User: My starting design is an antibody Fv against a tetratricopeptide repeat protein from Bacteroidota. How does it sit?

Target: MSSRLEKLQAFLQENPTDAFLIFALAKEFEKTGDQSRAAAQYEKLVREIPDYVGTYYHFGKLLESMGQAEQAIQMYQAGMEIAKTQGDQHAFSELAGAKLGLTDD

Starting design: VH: QVQLVQSGAEVKKPGSSVKVSCKASGYSFSDSLIHWVRQAPGQGLEWMGIILVMQGLTYYNQRFKGRVTITADESTSTAYMELSSLRSEDTAVYYCARLDIPYGTLLYWGQGTLVTVSS VL: DIVMTQTPLSLSVTPGQPASISCRSSQSLVVIGGINLLHWYLQKPGQSPQLLIYKASNRASGVPDRFSGSGSGTDFTLKISRVEAEDVGVYYCMQNLNSRLTFGQGTKLEIK

Predicted starting complex, target first:
Amino acid sequence: MSSRLEKLQAFLQENPTDAFLIFALAKEFEKTGDQSRAAAQYEKLVREIPDYVGTYYHFGKLLESMGQAEQAIQMYQAGMEIAKTQGDQHAFSELAGAKLGLTDD
Amino acid sequence: QVQLVQSGAEVKKPGSSVKVSCKASGYSFSDSLIHWVRQAPGQGLEWMGIILVMQGLTYYNQRFKGRVTITADESTSTAYMELSSLRSEDTAVYYCARLDIPYGTLLYWGQGTLVTVSS
Amino acid sequence: DIVMTQTPLSLSVTPGQPASISCRSSQSLVVIGGINLLHWYLQKPGQSPQLLIYKASNRASGVPDRFSGSGSGTDFTLKISRVEAEDVGVYYCMQNLNSRLTFGQGTKLEIK
């Protein structure tokens, strides 16, 4: 386990429900090539902290890279609703663009 | 001894940008969670955002999203906060602060940087 | 955002008398393990905020024992058993449950 992973886990011991830190852990797993552990962290975010809008774009991109385009589209759609509720136009546009790239067939 | 030393006071015109620096010493900078907090004259404390230095990962208060950019330079152990499209209501003292794992909260604070926005 | 509401917003206290400041959050600040992610800061005139109480009830290093914190969930209290001249400043409660920090409005403490 890298020292970066150990430090992130130490931060999460102090606040195990911190969406920003859970997201950071997921990204670190992606960086080290552990797609299944990265997905598990994103799934935790979707399940437990669904209003953390950053999850949906990044999990969608991970799902695309794992060959799961239908699940990626579902993440982008869910994220667009969250971004709309929060008035986050930038996140909405980013998610909409990602979704469009997959639905053109 | 952990220290956060910020850049000096600035006077800016509306519509311009400001970039405040926060130089860290006395600890491993790469392991830092650094927050930026501002305080308008006579007002309370307002959180602006956070950076996780090891990843360059940031998270911003929605009130500032699109105008605030937080970065870090590990080679100089320095974090930066840039606020663009300045308005008079952005006149404030800007603080950087570092999270301490044993305390679980902001223990180390910079001295503050006054940014005055006036025509 | 988690809204933090402090009362009172201003206190004027005779030296040697107690003071009490209340902080209420719009949602529970308890995490797994029973820990409350609620912290108290003092900002003395012309200074940066300094940590007084962390995790609801723990005094930071160097903080006098006349300061105490209590509460859980959504309701928290900072008490000063005997106010001294050096206690002048603005007291803030703050939560960091999800890295999005929010502060109470502040309570200004003055000496009568």

Expert: The heavy chain covers a hydrophobic patch on the target's helices. Heavy Leu33, Leu99 and Ile101 meet target Phe11, while heavy Ile50, Leu52, Leu57 and Tyr59 gather around target Phe20. The light chain lies mainly along target Glu14 to Asp18. Binder residues are marked heavy or light and numbered sequentially along each chain. All structures and outcomes here come from prediction, not measurement.

User: What does heavy L99K do?

Expert: Predicted affinity rises sharply. In CDR-H3, leucine rests against target Phe11. Lysine keeps that contact and adds a hydrogen bond to target Asn15. Its hydrocarbon stem and charged tip probably suit this border between hydrophobic patch and polar loop. This design becomes the reference, on which mutations are built and compared until another scores above it.

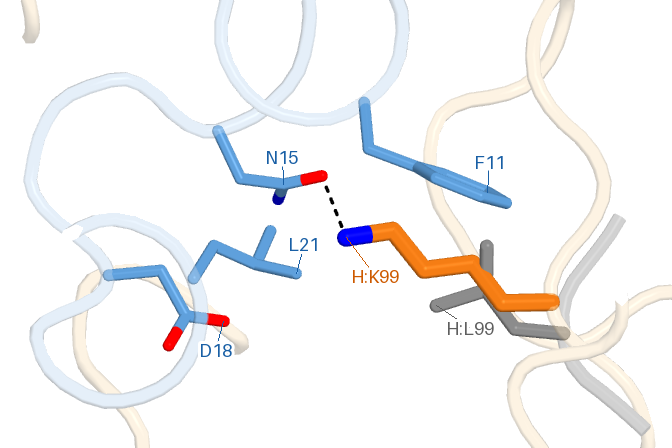
Heavy L99K beside target Phe11 and Asn15, with the old side chain gray, the new one orange and target residues blue. Dashes in these pictures mark polar contacts in a single prediction; a bond that most other predictions lack is treated as absent in the text.

User: What about heavy T58M with light L37Y?

Expert: The pair is predicted to be neutral. In CDR-L1, leucine only grazes target Glu14 and Asn15, whereas tyrosine bonds to the former's backbone and leans on the latter. Heavy position 58 stays peripheral. Lost heavy-chain contacts with target Leu21 and Ala24 may offset the gains.

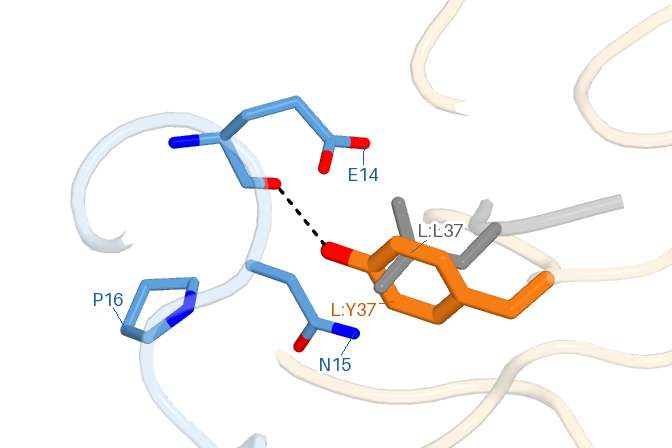
Light L37Y with target Glu14, Asn15 and Pro16.

User: And heavy Q55N with light L97Y?

Expert: This design scores level with the reference. In CDR-H2, the shorter asparagine loses glutamine's hydrogen bonds to target Glu28 and the Ala24 backbone. In CDR-L3, tyrosine keeps a backbone bond to target Thr17 and adds packing there, perhaps compensating.

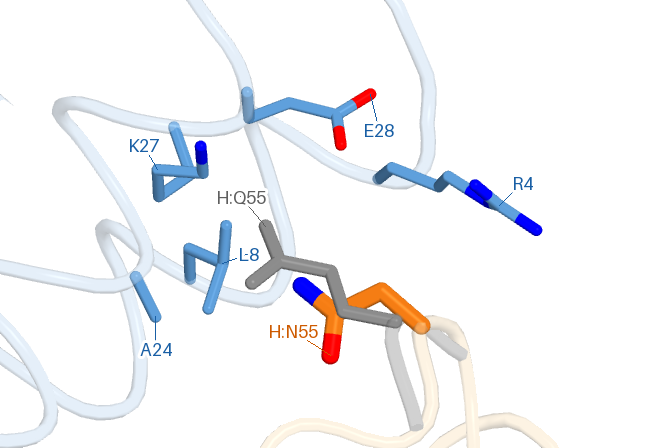
Heavy Q55N near target Ala24 and Glu28.

User: How do heavy G104H and light N98L fare?

Expert: Predicted affinity falls steeply. Heavy Gly104 bonds to target Asn15 through its backbone; histidine also bonds to it and presses against target Glu14 and Asn15. Light position 98 makes little contact either way. Leucine may suit that polar loop poorly, but the contacts do not explain the drop.

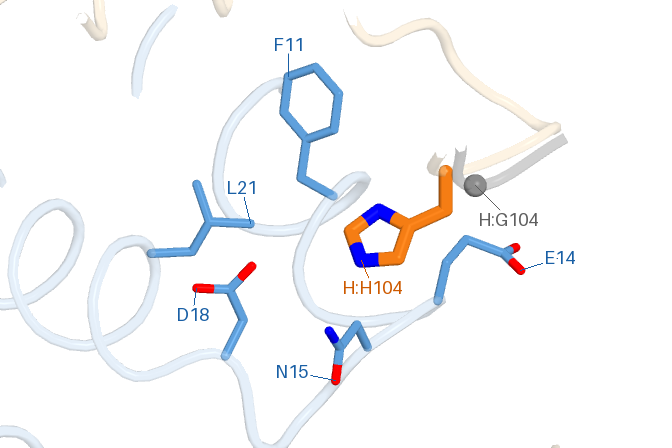
Heavy G104H beside target Glu14 and Asn15.

User: What happens with heavy L33F and M54E?

Expert: The combination is computed to be unfavorable. In CDR-H1, phenylalanine extends leucine's contacts to target Lys7 and Leu8. Glutamate trades methionine's backbone bond to target Arg4 for a salt bridge. However, heavy Lys99 loses its bond to target Asn15 and heavy Gln55 leaves target Ala24, which may outweigh these additions.

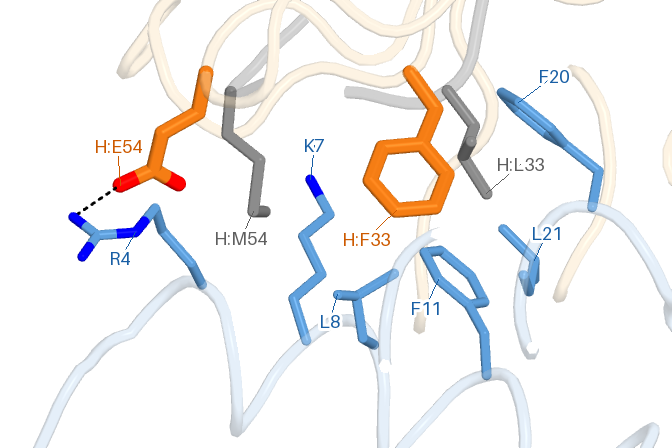
Heavy L33F and M54E among target Arg4, Lys7, Leu8 and Phe11.

User: And heavy L33Y with light S99H?

Expert: This is expected to be a much weaker binder. In the reference, heavy Leu33 meets target Phe11 and Leu21, and light Ser99 meets target Phe20. The mutant cannot be placed reliably, so crowding by the two larger, polar rings is only a guess.

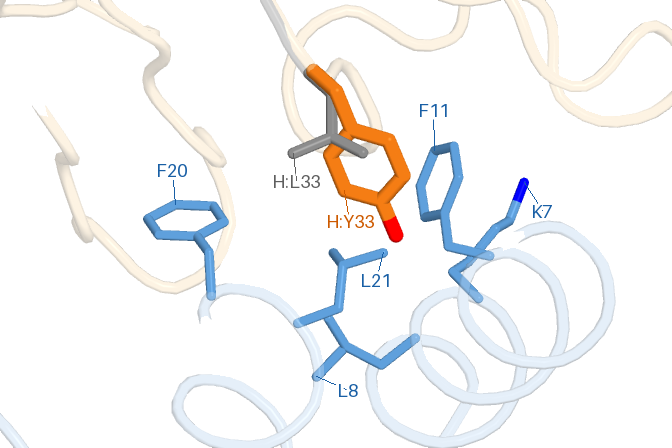
Heavy L33Y laid onto the reference pose, near target Phe11 and Leu21.

User: What about heavy Q55V and G104Q?

Expert: Predicted affinity holds steady. Valine gives up the hydrogen bonds to target Ala24 and Glu28 and touches target Arg4 instead. Heavy Gln104 replaces glycine's backbone bond to target Asn15 with packing. A new salt bridge from heavy Lys99 to target Asp18 may balance the losses.

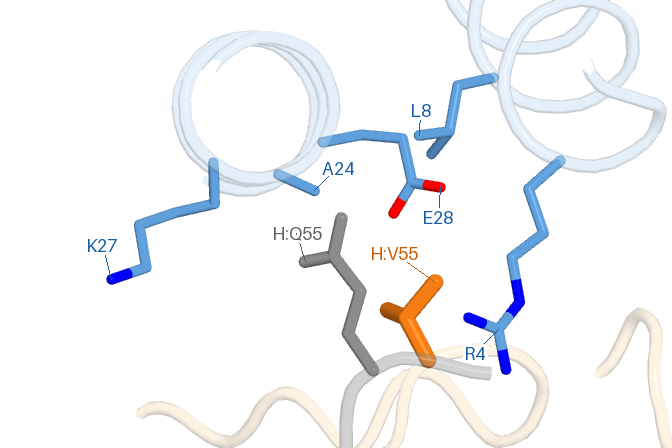
Heavy Q55V with target Arg4, Ala24 and Glu28.

User: How does heavy M54F with light I32S compare?

Expert: It scores above the reference, so both mutations carry forward. Phenylalanine loses methionine's backbone bond to target Arg4 but lies against both Arg4 and Leu8, plausibly covering more hydrophobic helix surface. Light position 32 has no lasting contact before or after, which points toward the ring without isolating its effect.

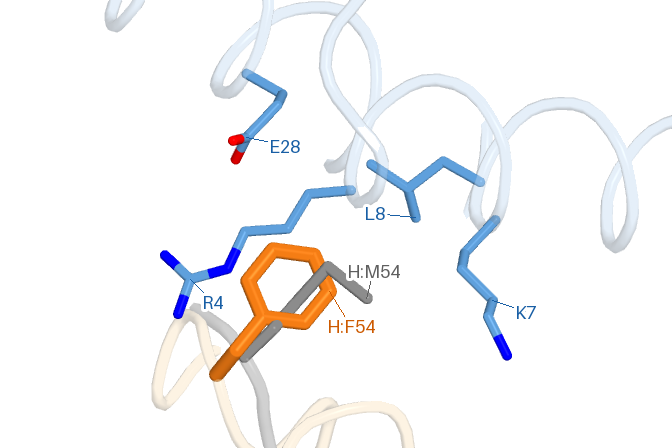
Heavy M54F beside target Arg4 and Leu8.

User: What do heavy Y103R and G104S do?

Expert: They are predicted to be beneficial, and both join the reference. Glycine only skims target Asn15, while serine, small and polar, hydrogen-bonds to it. Neither residue at heavy position 103 holds the target steadily. The pose also shifts: heavy Phe54 gains target Lys7, Phe11 and a backbone bond to Arg4, while heavy Lys99 leaves target Phe11 and Asn15. The benefit may therefore be spread across the interface.

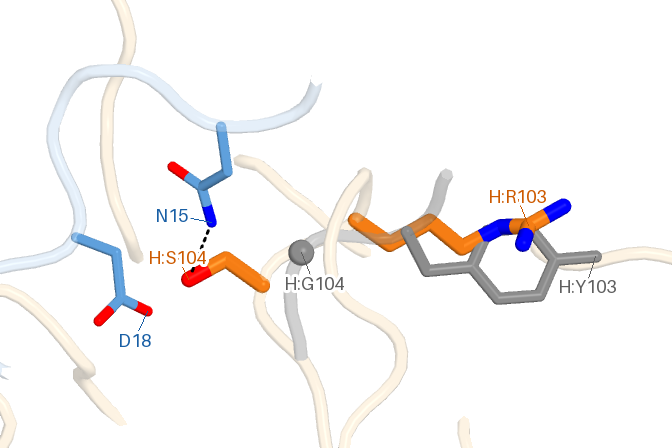
Heavy G104S and Y103R near target Asn15 and Asp18, with the old binder laid onto the new pose.

User: And heavy P102S with light S32I?

Expert: The result is computed to be neutral. Serine loosens proline's contact with target Glu14, while the restored isoleucine reaches target Glu48, where light Ser32 merely brushes target Thr17. These edge contacts may cancel or simply matter little.

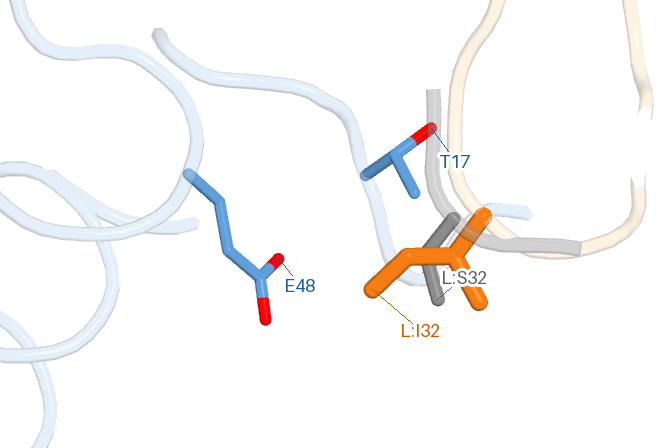
Light S32I with target Thr17 and Glu48.

User: What about heavy L52H and S104G?

Expert: The design scores far below the reference. Histidine keeps leucine's contact with target Phe20 and adds Leu8, but brings a polar ring into a hydrophobic site. Glycine removes serine's bond to target Asn15. The pose moves, costing heavy Phe54 its backbone bond to target Arg4. Either mutation could be responsible.

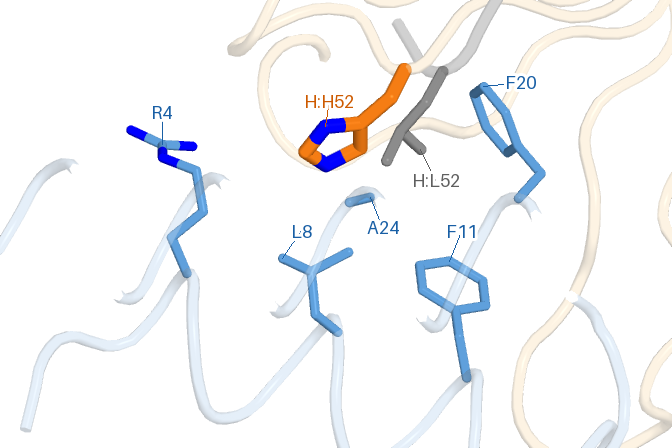
Heavy L52H near target Leu8 and Phe20.

User: How do heavy F54Y and Y59N fare?

Expert: They are predicted to be strongly deleterious. In a shifted pose, heavy Tyr54 meets target Arg4 and Glu28 but abandons Lys7, Leu8 and Phe11, perhaps because its hydroxyl prefers polar surroundings. Heavy Asn59 retains target Phe20 but loses the aromatic contact with target Tyr52.

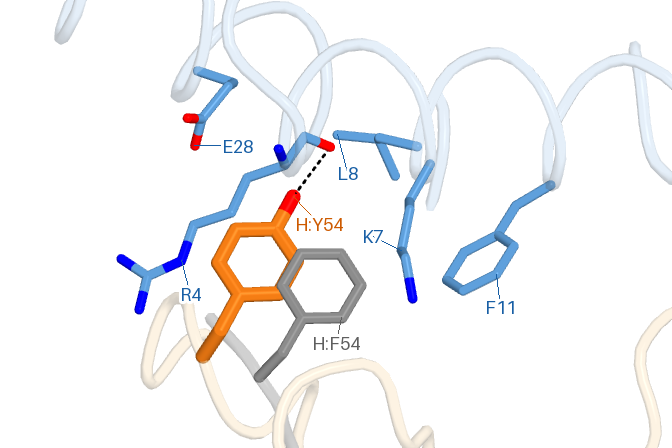
Heavy F54Y among target Arg4, Leu8, Phe11 and Glu28.

User: And heavy L52F with light S99V?

Expert: Predicted affinity falls a long way. Phenylalanine reaches beyond target Phe20 to Leu8, Phe11, Leu21 and Ala24, yet heavy Phe54 loses target Lys7 and Phe11, suggesting that the two rings compete for space. Valine keeps serine's packing but loses its hydrogen bond to the target Phe20 backbone.

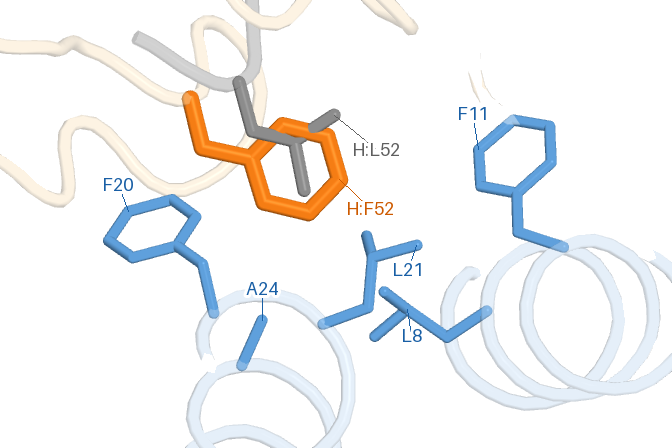
Heavy L52F with target Leu8, Phe11 and Phe20.

User: What happens with heavy I50V and L52W?

Expert: A much weaker binder is expected. Both positions still touch target Phe20, and tryptophan adds target Lys7 and Leu8. The pose shifts, however, and heavy Asp31 and Phe54 lose their hold on target Lys7. The bulky ring may be displacing its neighbors.

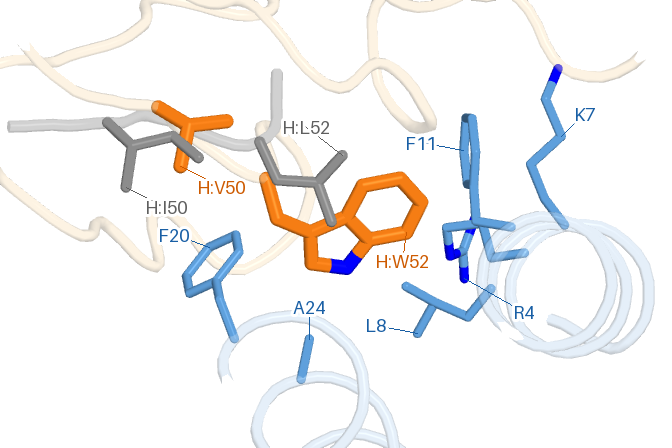
Heavy L52W and I50V near target Lys7, Leu8 and Phe20.

User: What about heavy I101Y with light V31L?

Expert: The pair is computed to be highly unfavorable. Tyrosine preserves isoleucine's contact with target Phe11 and backbone bond to target Asn15, and leucine, like valine, meets target Thr17. These unchanged contacts explain little. The cost may be indirect, since heavy Pro102 leaves target Glu14 and light Asn98 leaves target Asp51.

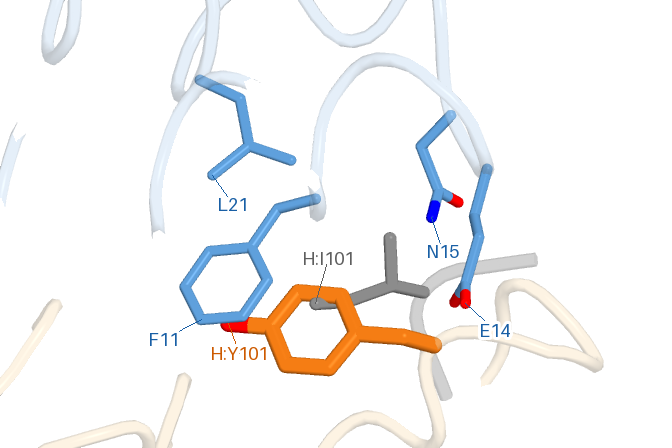
Heavy I101Y beside target Phe11 and Asn15.

User: And heavy I50W with I101W?

Expert: This scores far below the reference. Heavy Trp50 stays on target Phe20, and heavy Trp101 spreads from target Phe11 onto Phe20 and Leu21. As the pose shifts, heavy Leu52 and Leu57 lose target Phe20, and heavy Leu33 loses target Leu21. The tryptophans seem to crowd out leucines that already fit.

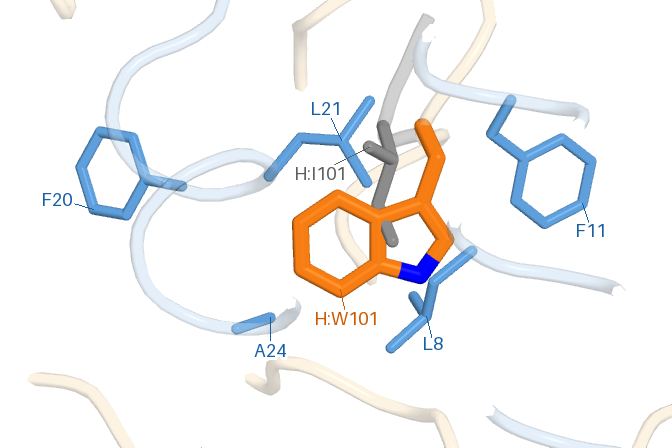
Heavy I101W near target Phe11, Phe20 and Leu21, with the old binder laid onto the new pose.

User: What does light S99G do alone?

Expert: It is predicted to be neutral. Serine bonds to the target Phe20 backbone and nestles against target Phe20 and Tyr52, whereas glycine makes only glancing contact. Those serine interactions appear dispensable.

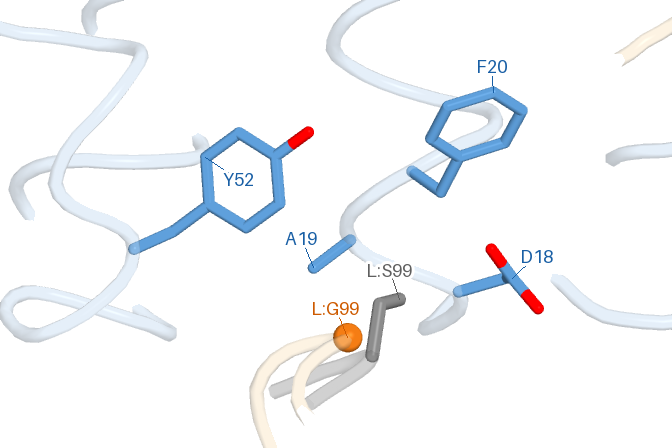
Light S99G with target Ala19, Phe20 and Tyr52.

User: How about heavy Q55L and R103K?

Expert: Predicted affinity falls sharply. Leucine still touches target Ala24 but loses glutamine's hydrogen bonds, and lysine, like arginine, has no stable target contact. Heavy Ile101 also loses its backbone bond to target Asn15. Since earlier designs tolerate losing the glutamine, a disturbed CDR-H3 is plausible, though neither mutation is isolated.

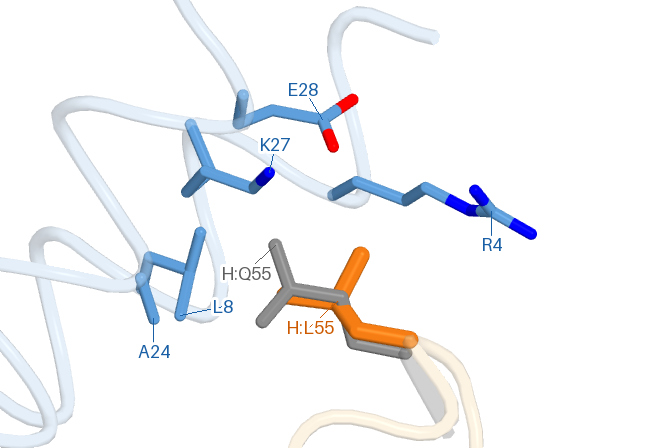
Heavy Q55L near target Ala24 and Glu28.

User: Which design comes out best overall?

Expert: The one carrying heavy M54F, L99K, Y103R and G104S with light I32S. It is expected to be a far stronger binder than the start, and its interface is modelled with confidence.

Final design: VH: QVQLVQSGAEVKKPGSSVKVSCKASGYSFSDSLIHWVRQAPGQGLEWMGIILVFQGLTYYNQRFKGRVTITADESTSTAYMELSSLRSEDTAVYYCARKDIPRSTLLYWGQGTLVTVSS VL: DIVMTQTPLSLSVTPGQPASISCRSSQSLVVSGGINLLHWYLQKPGQSPQLLIYKASNRASGVPDRFSGSGSGTDFTLKISRVEAEDVGVYYCMQNLNSRLTFGQGTKLEIK

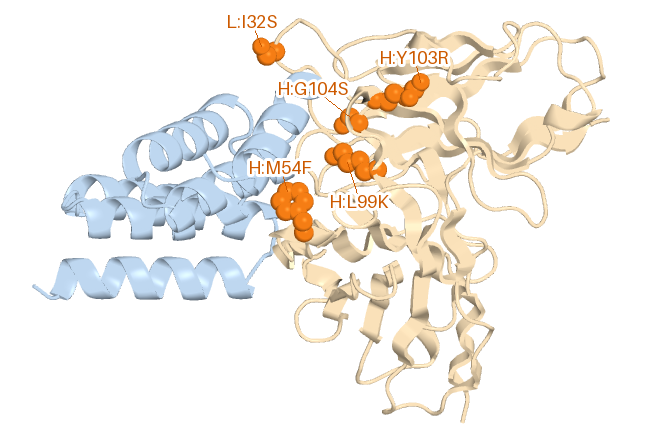
The final complex, with the target pale blue, the binder pale orange and side chains that differ from the start as orange spheres.

User: What does this target want from a binder?

Expert: The predictions favor medium-sized aliphatic side chains over target Phe11, Phe20 and Leu21, supplied by heavy Leu33, Ile50, Leu52, Leu57 and Ile101. Aromatics fit at the flanks, with heavy Phe54 along the target helix from Arg4 to Phe11 and heavy Tyr59 against target Phe20 and Tyr52.

Beside the target's loop they favor polar partners. Heavy Lys99, the only gain traced to a single mutation, ends up paired with target Asp18, and heavy Ser104 bonds to target Asn15. Heavy Arg103 is worth keeping with them, although no direct contact explains it. Light position 32 appears tolerant, and light position 99 accepts glycine as well as serine.

The predictions argue against rings at heavy positions 33, 50, 52 and 101. Every design with one scores below its reference, though each also carries a second mutation. Extra bulk there often gains contacts of its own while neighboring residues lose theirs.